Client: The target is a Nif11 domain-containing protein from Prochlorococcus, possibly just one domain of it, and the binder is a nanobody.

Target sequence: MANQLGQFIRKSKSDASLKAQLKSNCADVVAIAKAHGFVITEEDLNDFEESSKAFIDRTIKSIGMGDPEETMKRYQVYNLVLSAWIRQKTKPIQL

Starting nanobody: QVQLQESGGGLEQPGGSLRLSCATSGVDLDDVFIGWYRQAPGKQRELVATFFSGRPIYYADFVEGRFTISRDNAKNTVYLQMNGLRPEDTAVYYCHALEPDWDSLTPYHYWGQGTQVTVSS

Co-folded model of the target and the binder:
């Protein structure tokens, strides 16, 4: 299981089918990862989100310029796994 | 393995231009803060410019619009275009990458070997 999230993220930057799946409003990131041969958990994705936010917050604070929330939003444009996970967690279920 | 290799330094006259390059391997440039520091003799190393997630996010006040950080469309190379060079820009310029450790909150720091920029007085 080690490093599978990193490999999944790397694939998501070059694979058009995977990008399309992750951009869907109804994306299920764990299920999508499994379909592409990666075993990642919701805990892995929560840790990734928390680490990304902490990393950005501390780096912007160290630089002394910039907006951590805006920077995190821009990072989501470049990391579809992260943006899909955040959207999945915050989007109301529609029946 | 992460490797950063700077090039493009040299000797210039005041008002001249140089383009520094940082060739990278072992890192995804979309996931890191990457940029340039400089260190003049007898001074502390100071941040010049930083790039994150597709755009510049910081320029030091002393840059005064003269330097531009950018990334090659082919990826893996970051540039510092230096225009209007002044003698006080004389320093060793270092490429620096700050990569998150997704398993912990402690980021990894990577440094290149540096490239000398000298602007005659």
């Amino acid at each position: 299981m080690a490093n599978q999230l990193g490999q999944f993220i790397r694939k998501s930057k070059s694979d058009a089918s995977l990008k399309a799946q992750l951009k869907s409003n109804c994306a299920d990131v764990v299920a999508i990862a499994k379909a592409h041969g990666f075993v990642i958990t919701e805990e892995d994705l929560n840790d990734f989100e928390e680490s990304s936010k902490a990393f950005i917050d501390r780096t912007i604070k160290s630089i002394g310029m910039g907006d951590p929330e805006e920077t995190m939003k821009r990072y989501q444009v470049y990391n579809l796994v992260l943006s899909a996970w955040i959207r999945q967690k915050t989007k109301p279920i529609q029946l | 393995q992460v490797q950063l290799q700077e090039s493009g330094g040299g000797l210039e006259q005041p008002g001249g231009s140089l383009r520094l390059s940082c060739a990278t391997s072992g890192v995804d440039l979309d996931d890191v803060f990457i940029g340039w520091y400089r260190q003049a003799p007898g001074k502390q190393r100071e941040l010049v410019a930083t790039f994150f997630s597709g755009r510049p996010i910081y320029y030091a006040d002393f840059v005064e619009g003269r330097f531009t950080i950018s990334r090659d469309n082919a990826k893996n190379t970051v540039y510092l275009q230096m225009n209007g060079l002044r003698p006080e820009d004389t320093a060793v310029y270092y490429c620096h990458a700050l990569e998150p450790d997704w398993d912990s909150l402690t980021p990894y720091h990577y440094w290149g070997q540096g490239t000398q920029v000298t602007v005659s007085s």

What is the site like?

Consultant: It is mostly helical. Numbering runs sequentially along each chain, with no antibody scheme. The target presents hydrophobic side chains such as F55, I56 and I63, the tyrosines Y75 and Y78, and the basic K13, R58 and R74. Every structure and outcome here is a computer prediction of binding, not a measurement.

Client: The starting design is the current lead, and each candidate modifies whichever design holds that place. What does D31N in the binder's CDR1 do?

Consultant: Predicted affinity decreases. D31 forms a salt bridge with the target's K13 and hydrogen bonds to Y75. Asparagine keeps the shape but drops the charge, which probably matters, though this candidate has no reliable pose to inspect.

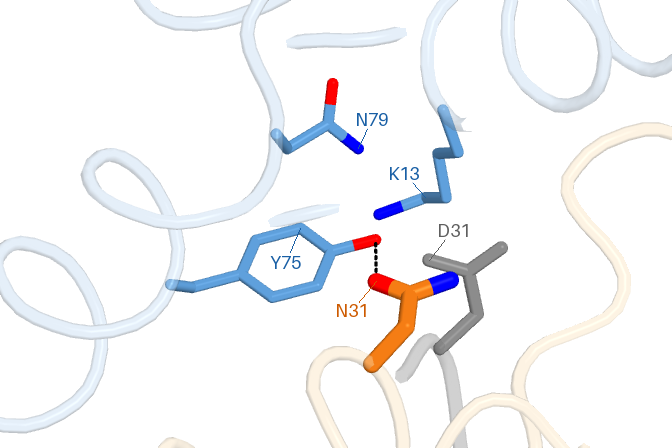
D31N near target K13, Y75 and N79, with the old side chain gray, the new one orange and target residues blue. Each close-up shows one of several predicted models, with close polar atoms joined by dashes; the discussion ignores those that don't recur across predictions.

Client: What about D28Q in CDR1 with F52W in CDR2?

Consultant: The pair ranks worse. D28 pairs with the target's K13, while F52 nestles against I56, T71 and Y75. Lost charge or extra bulk could be responsible, but the new pose is too uncertain to say.

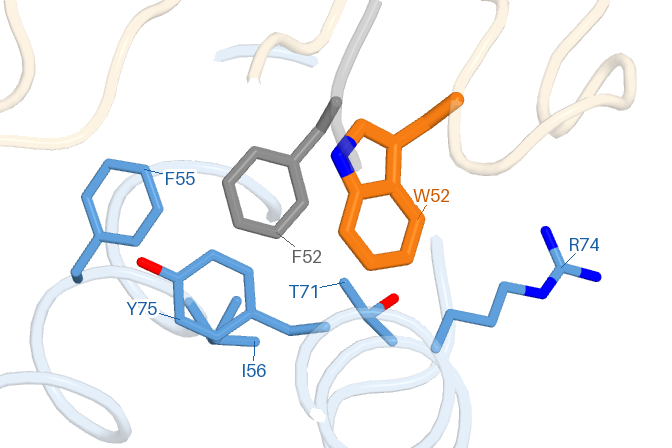
F52W among target F55, I56, T71, R74 and Y75.

Client: And L98S with P107E, both in CDR3?

Consultant: Predicted affinity increases greatly, making this the current lead. Glutamate keeps proline's contact with the target's F55 and adds a salt bridge to R58. Serine still touches F55 but gives up leucine's contact with T59. The new charge pair is a plausible cause, although this candidate cannot separate the changes.

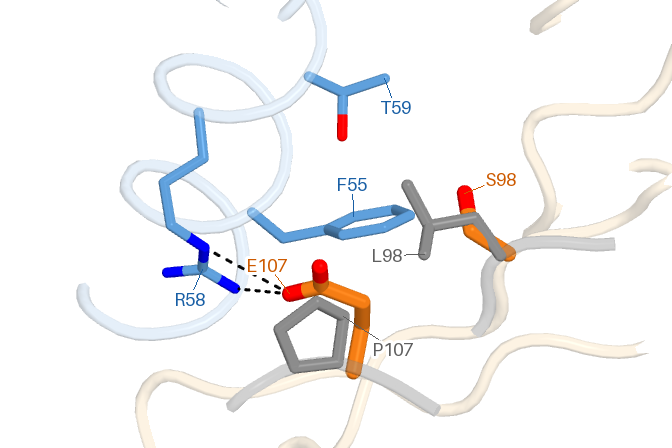
P107E and L98S beside target F55, R58 and T59.

Client: How does D103Y in CDR3 fare?

Consultant: The modelled interface improves, and the change is kept. Aspartate only grazes the target's N3, whereas tyrosine rests against it. That added surface seems to outweigh the binder's L105 losing contact with target S51.

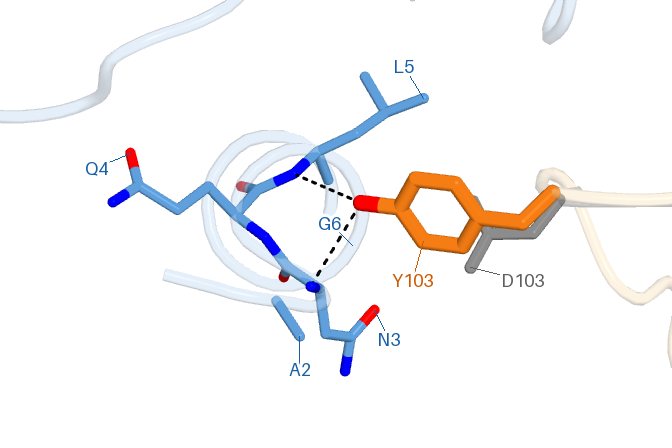
D103Y beside target A2, N3, Q4, L5 and G6.

Client: What happens with E107G?

Consultant: It is predicted to diminish binding sharply. Glycine loses both the salt bridge to target R58 and the contact with F55. The binder's S98 and Y103 also slip off F55 and N3 respectively, suggesting that glutamate steadies the whole loop.

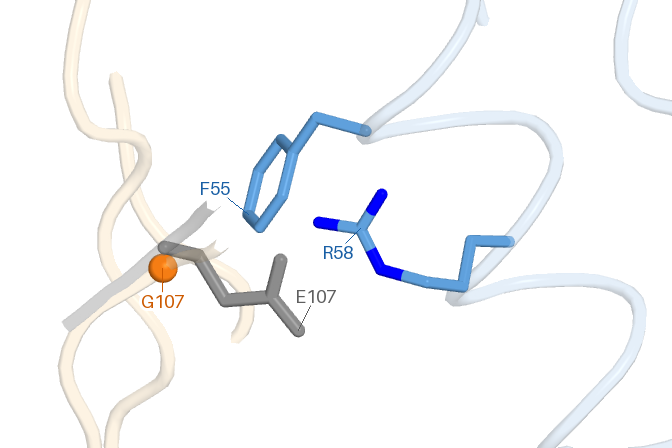
E107G near target F55 and R58.

Client: And P100N, also in CDR3?

Consultant: This ranks better and becomes the current lead. Proline lies against the target's F55; asparagine does too, and also hydrogen bonds to S51. That polar contact appears to compensate for lost backbone hydrogen bonds from binder S104 to S51 and from binder L105 to R58.

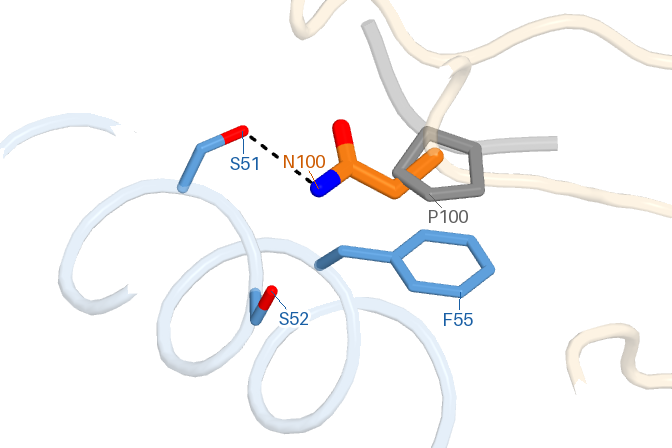
P100N beside target S51, S52 and F55.

Client: Suppose Y103D is combined with E107L.

Consultant: The modelled interface deteriorates badly. In the current lead, Y103 touches the target's G6 and Q7 and hydrogen bonds to N3 and R10. Aspartate trades these for a salt bridge with R10. Leucine retains F55 but cannot pair with R58. Either change could contribute, though removing E107 is costly by itself.

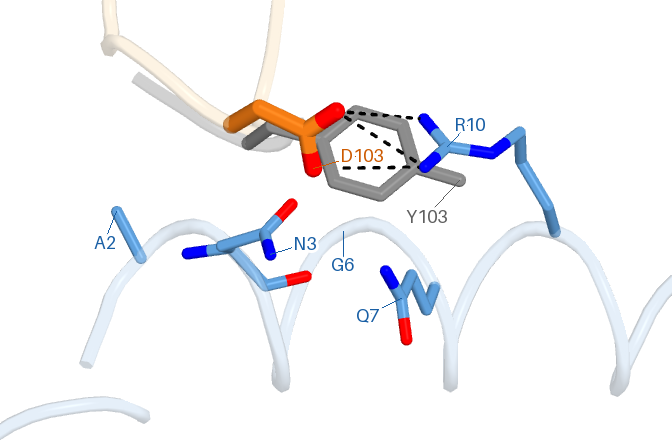
Y103D near target A2, N3, G6, Q7 and R10.

Client: What of R55D in CDR2 with W102H in CDR3?

Consultant: Predicted affinity is essentially unchanged, so the current lead stays. R55 sits against the target's like-charged R74; aspartate removes that apparent repulsion but hardly reaches R74. Histidine keeps tryptophan's contacts with target I9 and F48 while losing R10 and K13. The effects may cancel, or both may be small.

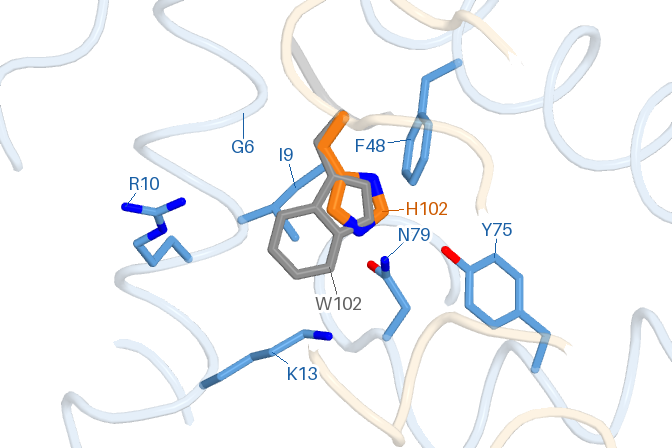
W102H among target G6, I9, R10, K13, F48, Y75 and N79.

Client: Does E99L in CDR3 matter?

Consultant: It ranks about the same and is not kept. Both side chains merely brush the target's F55, so added hydrophobicity presumably has little to work with.

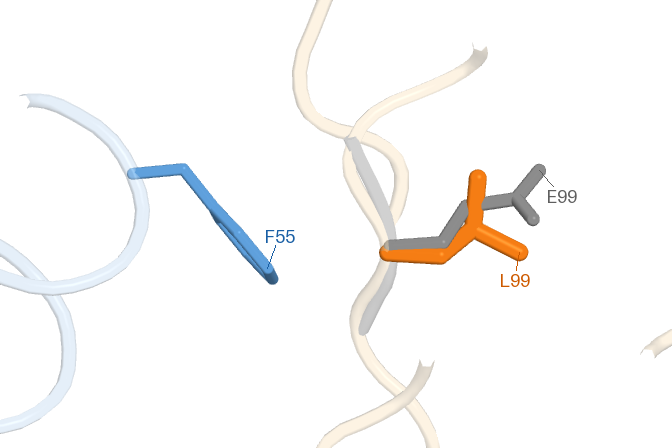
E99L near target F55.

Client: And S98D next door?

Consultant: That is predicted to impair binding. Aspartate touches the target's F55 just as serine does, and the binder's W102 even gains contact with G6. The contacts don't explain the drop, though a negative charge against an aromatic face may be unfavorable.

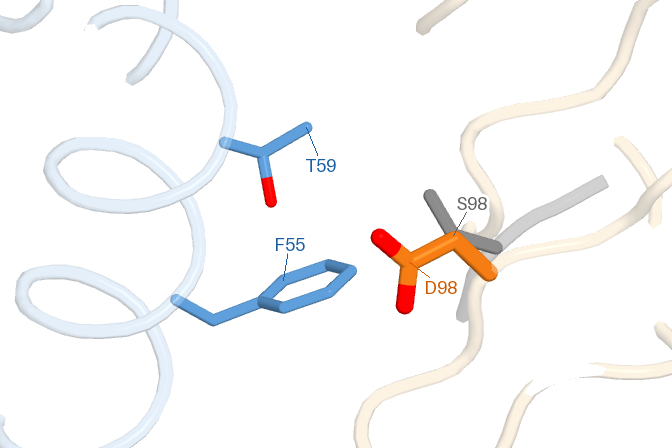
S98D beside target F55 and T59.

Client: What about S98F at the same position?

Consultant: Predicted affinity decreases steeply, even though phenylalanine reaches the target's T59 as well as F55. More contact is not always a better fit. Both replacements are larger than serine, so crowding is a possible explanation.

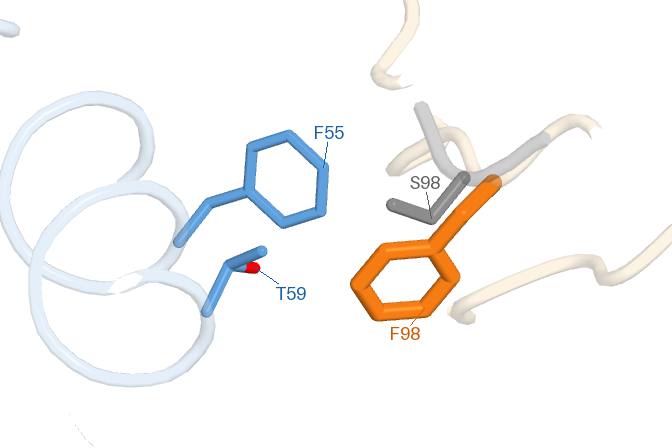
S98F beside target F55 and T59.

Client: How about S53G in CDR2 with E107L?

Consultant: The candidate ranks far worse. S53 leans on the target's R74 and Y78, which glycine scarcely reaches. Leucine again forfeits the R58 salt bridge, and binder S98 leaves F55. That could account for the result, so the cost of S53G remains unclear.

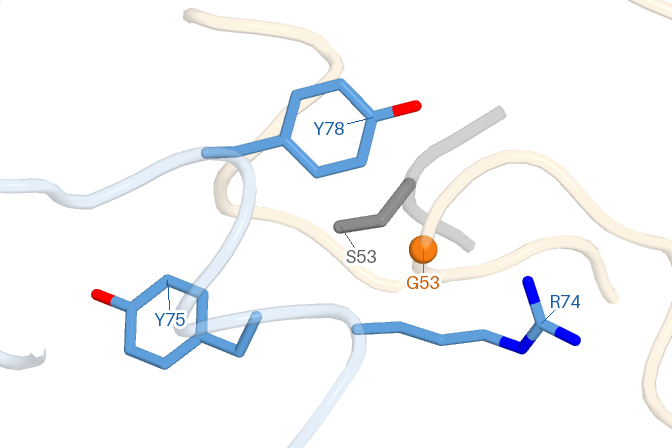
S53G near target R74, Y75 and Y78.

Client: What do D28E and Y103K do together?

Consultant: They are predicted to boost binding, and both join the current lead. E28 touches the target's K13 without aspartate's salt bridge. K103 abandons tyrosine's contacts with N3, G6, Q7 and R10 and only skims D44. Elsewhere, binder W102 gains L5 and D44, and binder D31 adds a hydrogen bond to N79. The benefit may come from this resettling, but neither change can be credited alone.

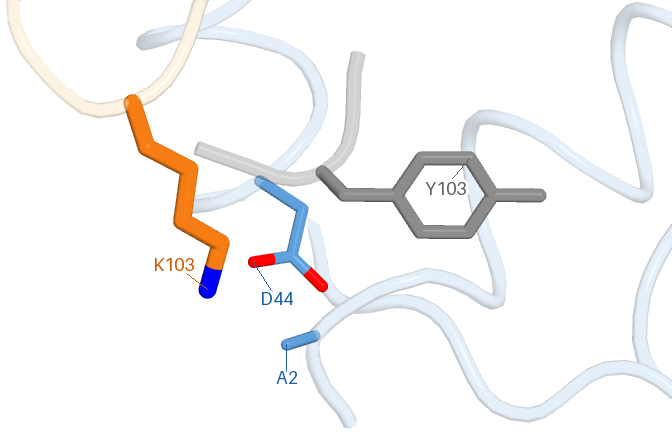
Y103K near target A2 and D44, with the old binder laid onto the new pose.

Client: And S98L with E107G?

Consultant: The modelled interface deteriorates. Leucine regains the target's T59, but glycine holds neither F55 nor R58. The binder's T50 and L105 also lose I63 and S51 respectively. Leucine's extra contact apparently cannot replace what glutamate provides.

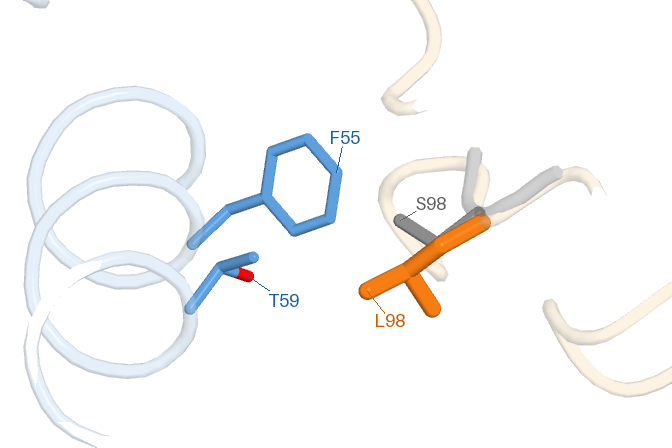
S98L beside target F55 and T59.

Client: What about D31Y with F52L?

Consultant: Predicted affinity falls a long way. Tyrosine touches the target's I9 and K13 but loses the salt bridge and the hydrogen bonds to Y75 and N79. Leucine keeps Y75 but misses I56 and T71. The binder's D30 takes over pairing with K13, seemingly without making up for these losses.

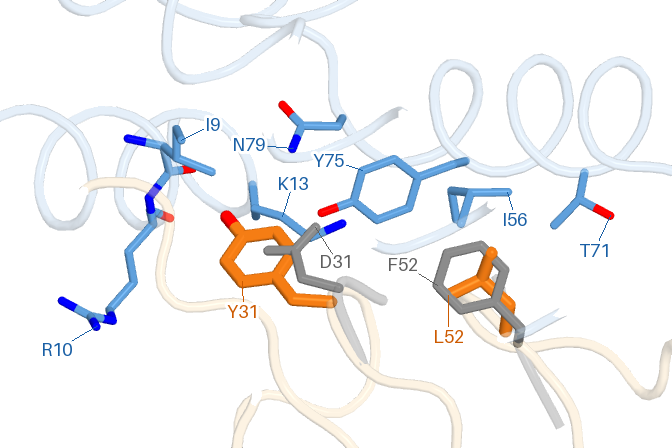
D31Y and F52L among target I9, R10, K13, I56, T71, Y75 and N79.

Client: Suppose the original prolines return, as N100P and E107P.

Consultant: This ranks much worse. Both prolines touch the target's F55, but the hydrogen bond to S51 and the salt bridge to R58 disappear. Covering F55 seems insufficient without the polar contacts around it.

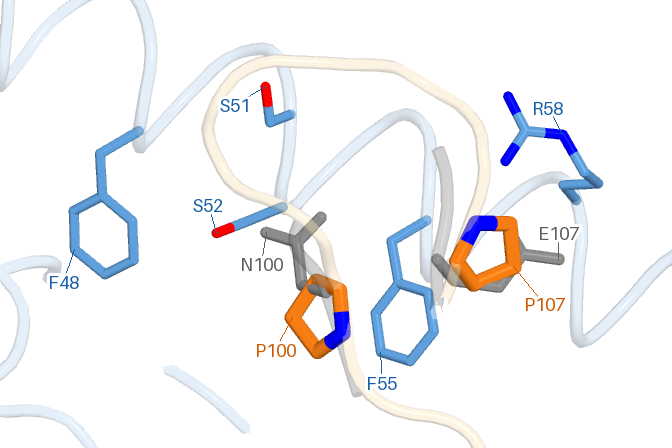
N100P and E107P near target F48, S51, S52, F55 and R58.

Client: And E107R by itself?

Consultant: It is predicted to impair binding severely. Arginine still lies against the target's F55, but puts a positive charge where glutamate pairs with R58, and binder S98 loses F55. A long side chain is apparently no substitute for the negative charge.

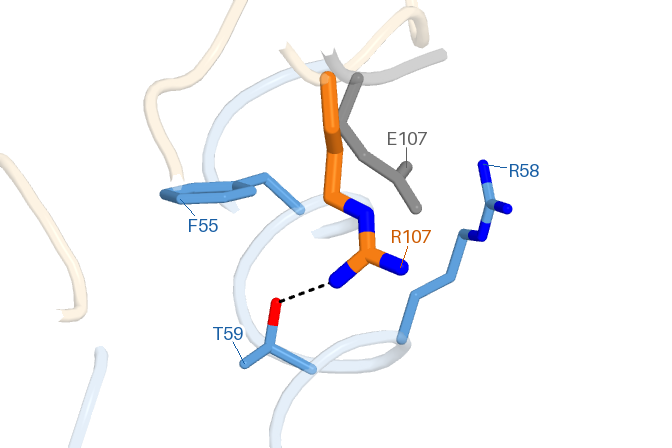
E107R beside target F55, R58 and T59.

Client: How does F33Y in CDR1 with S98T fare?

Consultant: The modelled interface deteriorates markedly. F33 contacts the target's F55, I56 and T59; tyrosine loses I56. Threonine keeps F55, but neighboring binder N100 no longer rests against S51. An added hydroxyl in a hydrophobic patch or branching at 98 could each be responsible.

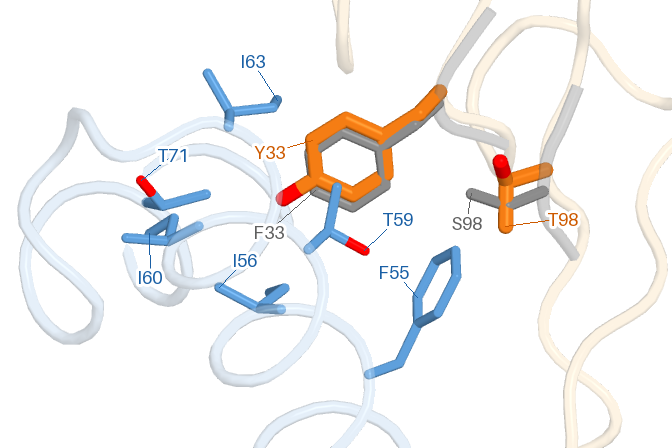
F33Y and S98T among target F55, I56, T59, I60, I63 and T71.

Client: What does R55E do?

Consultant: Predicted affinity decreases sharply, although glutamate turns the like-charge contact with target R74 into a salt bridge. Meanwhile, binder D30 loses Y78, and binder D31 loses its hydrogen bond and packing with Y75. The new pair may pull the binder out of register, which the shorter aspartate, barely reaching R74, might avoid.

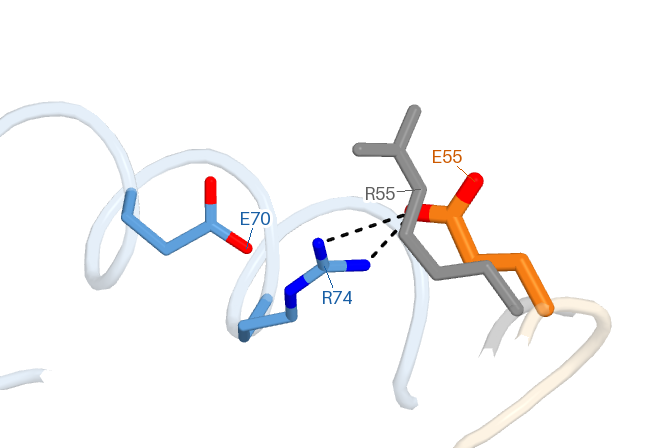
R55E near target E70 and R74.

Client: Which design comes out best overall?

Consultant: The one carrying D28E, L98S, P100N, D103K and P107E. It ranks far better than the start, and its predicted interface is confident.

Final nanobody: QVQLQESGGGLEQPGGSLRLSCATSGVELDDVFIGWYRQAPGKQRELVATFFSGRPIYYADFVEGRFTISRDNAKNTVYLQMNGLRPEDTAVYYCHASENDWKSLTEYHYWGQGTQVTVSS

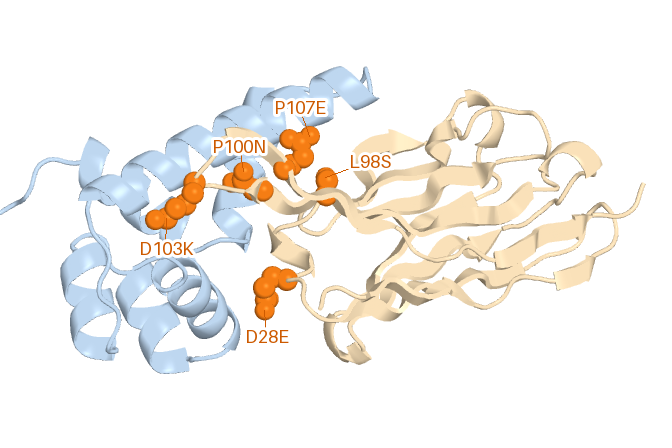
The whole final complex, with the target pale blue, the binder pale orange and side chains that differ from the start as orange spheres.

Client: So what does this target want from a binder?

Consultant: The predictions favor hydrophobic contact framed by well-placed polar partners. The clearest preference is glutamate at binder position 107, lying against target F55 and pairing with R58. Nearby, they favor a small serine at 98 and asparagine at 100, hydrogen bonding to S51. Aspartate at 31 is favored too, engaging target K13, Y75 and N79.

The binder's F33 and F52 cover the target surface around F55, I56 and Y75, while L47, T50 and Y58 meet I63, and W102 reaches F48. None is tested alone, so their importance is inferred from contacts. Position 99 appears tolerant, and lysine at 103 is supported only alongside E28.

The predictions argue against removing the negative charge at 31 or 107, enlarging 98, restoring proline at 100, or using glutamate at 55. A new salt bridge or a bigger side chain seems worthwhile only when the surrounding fit survives.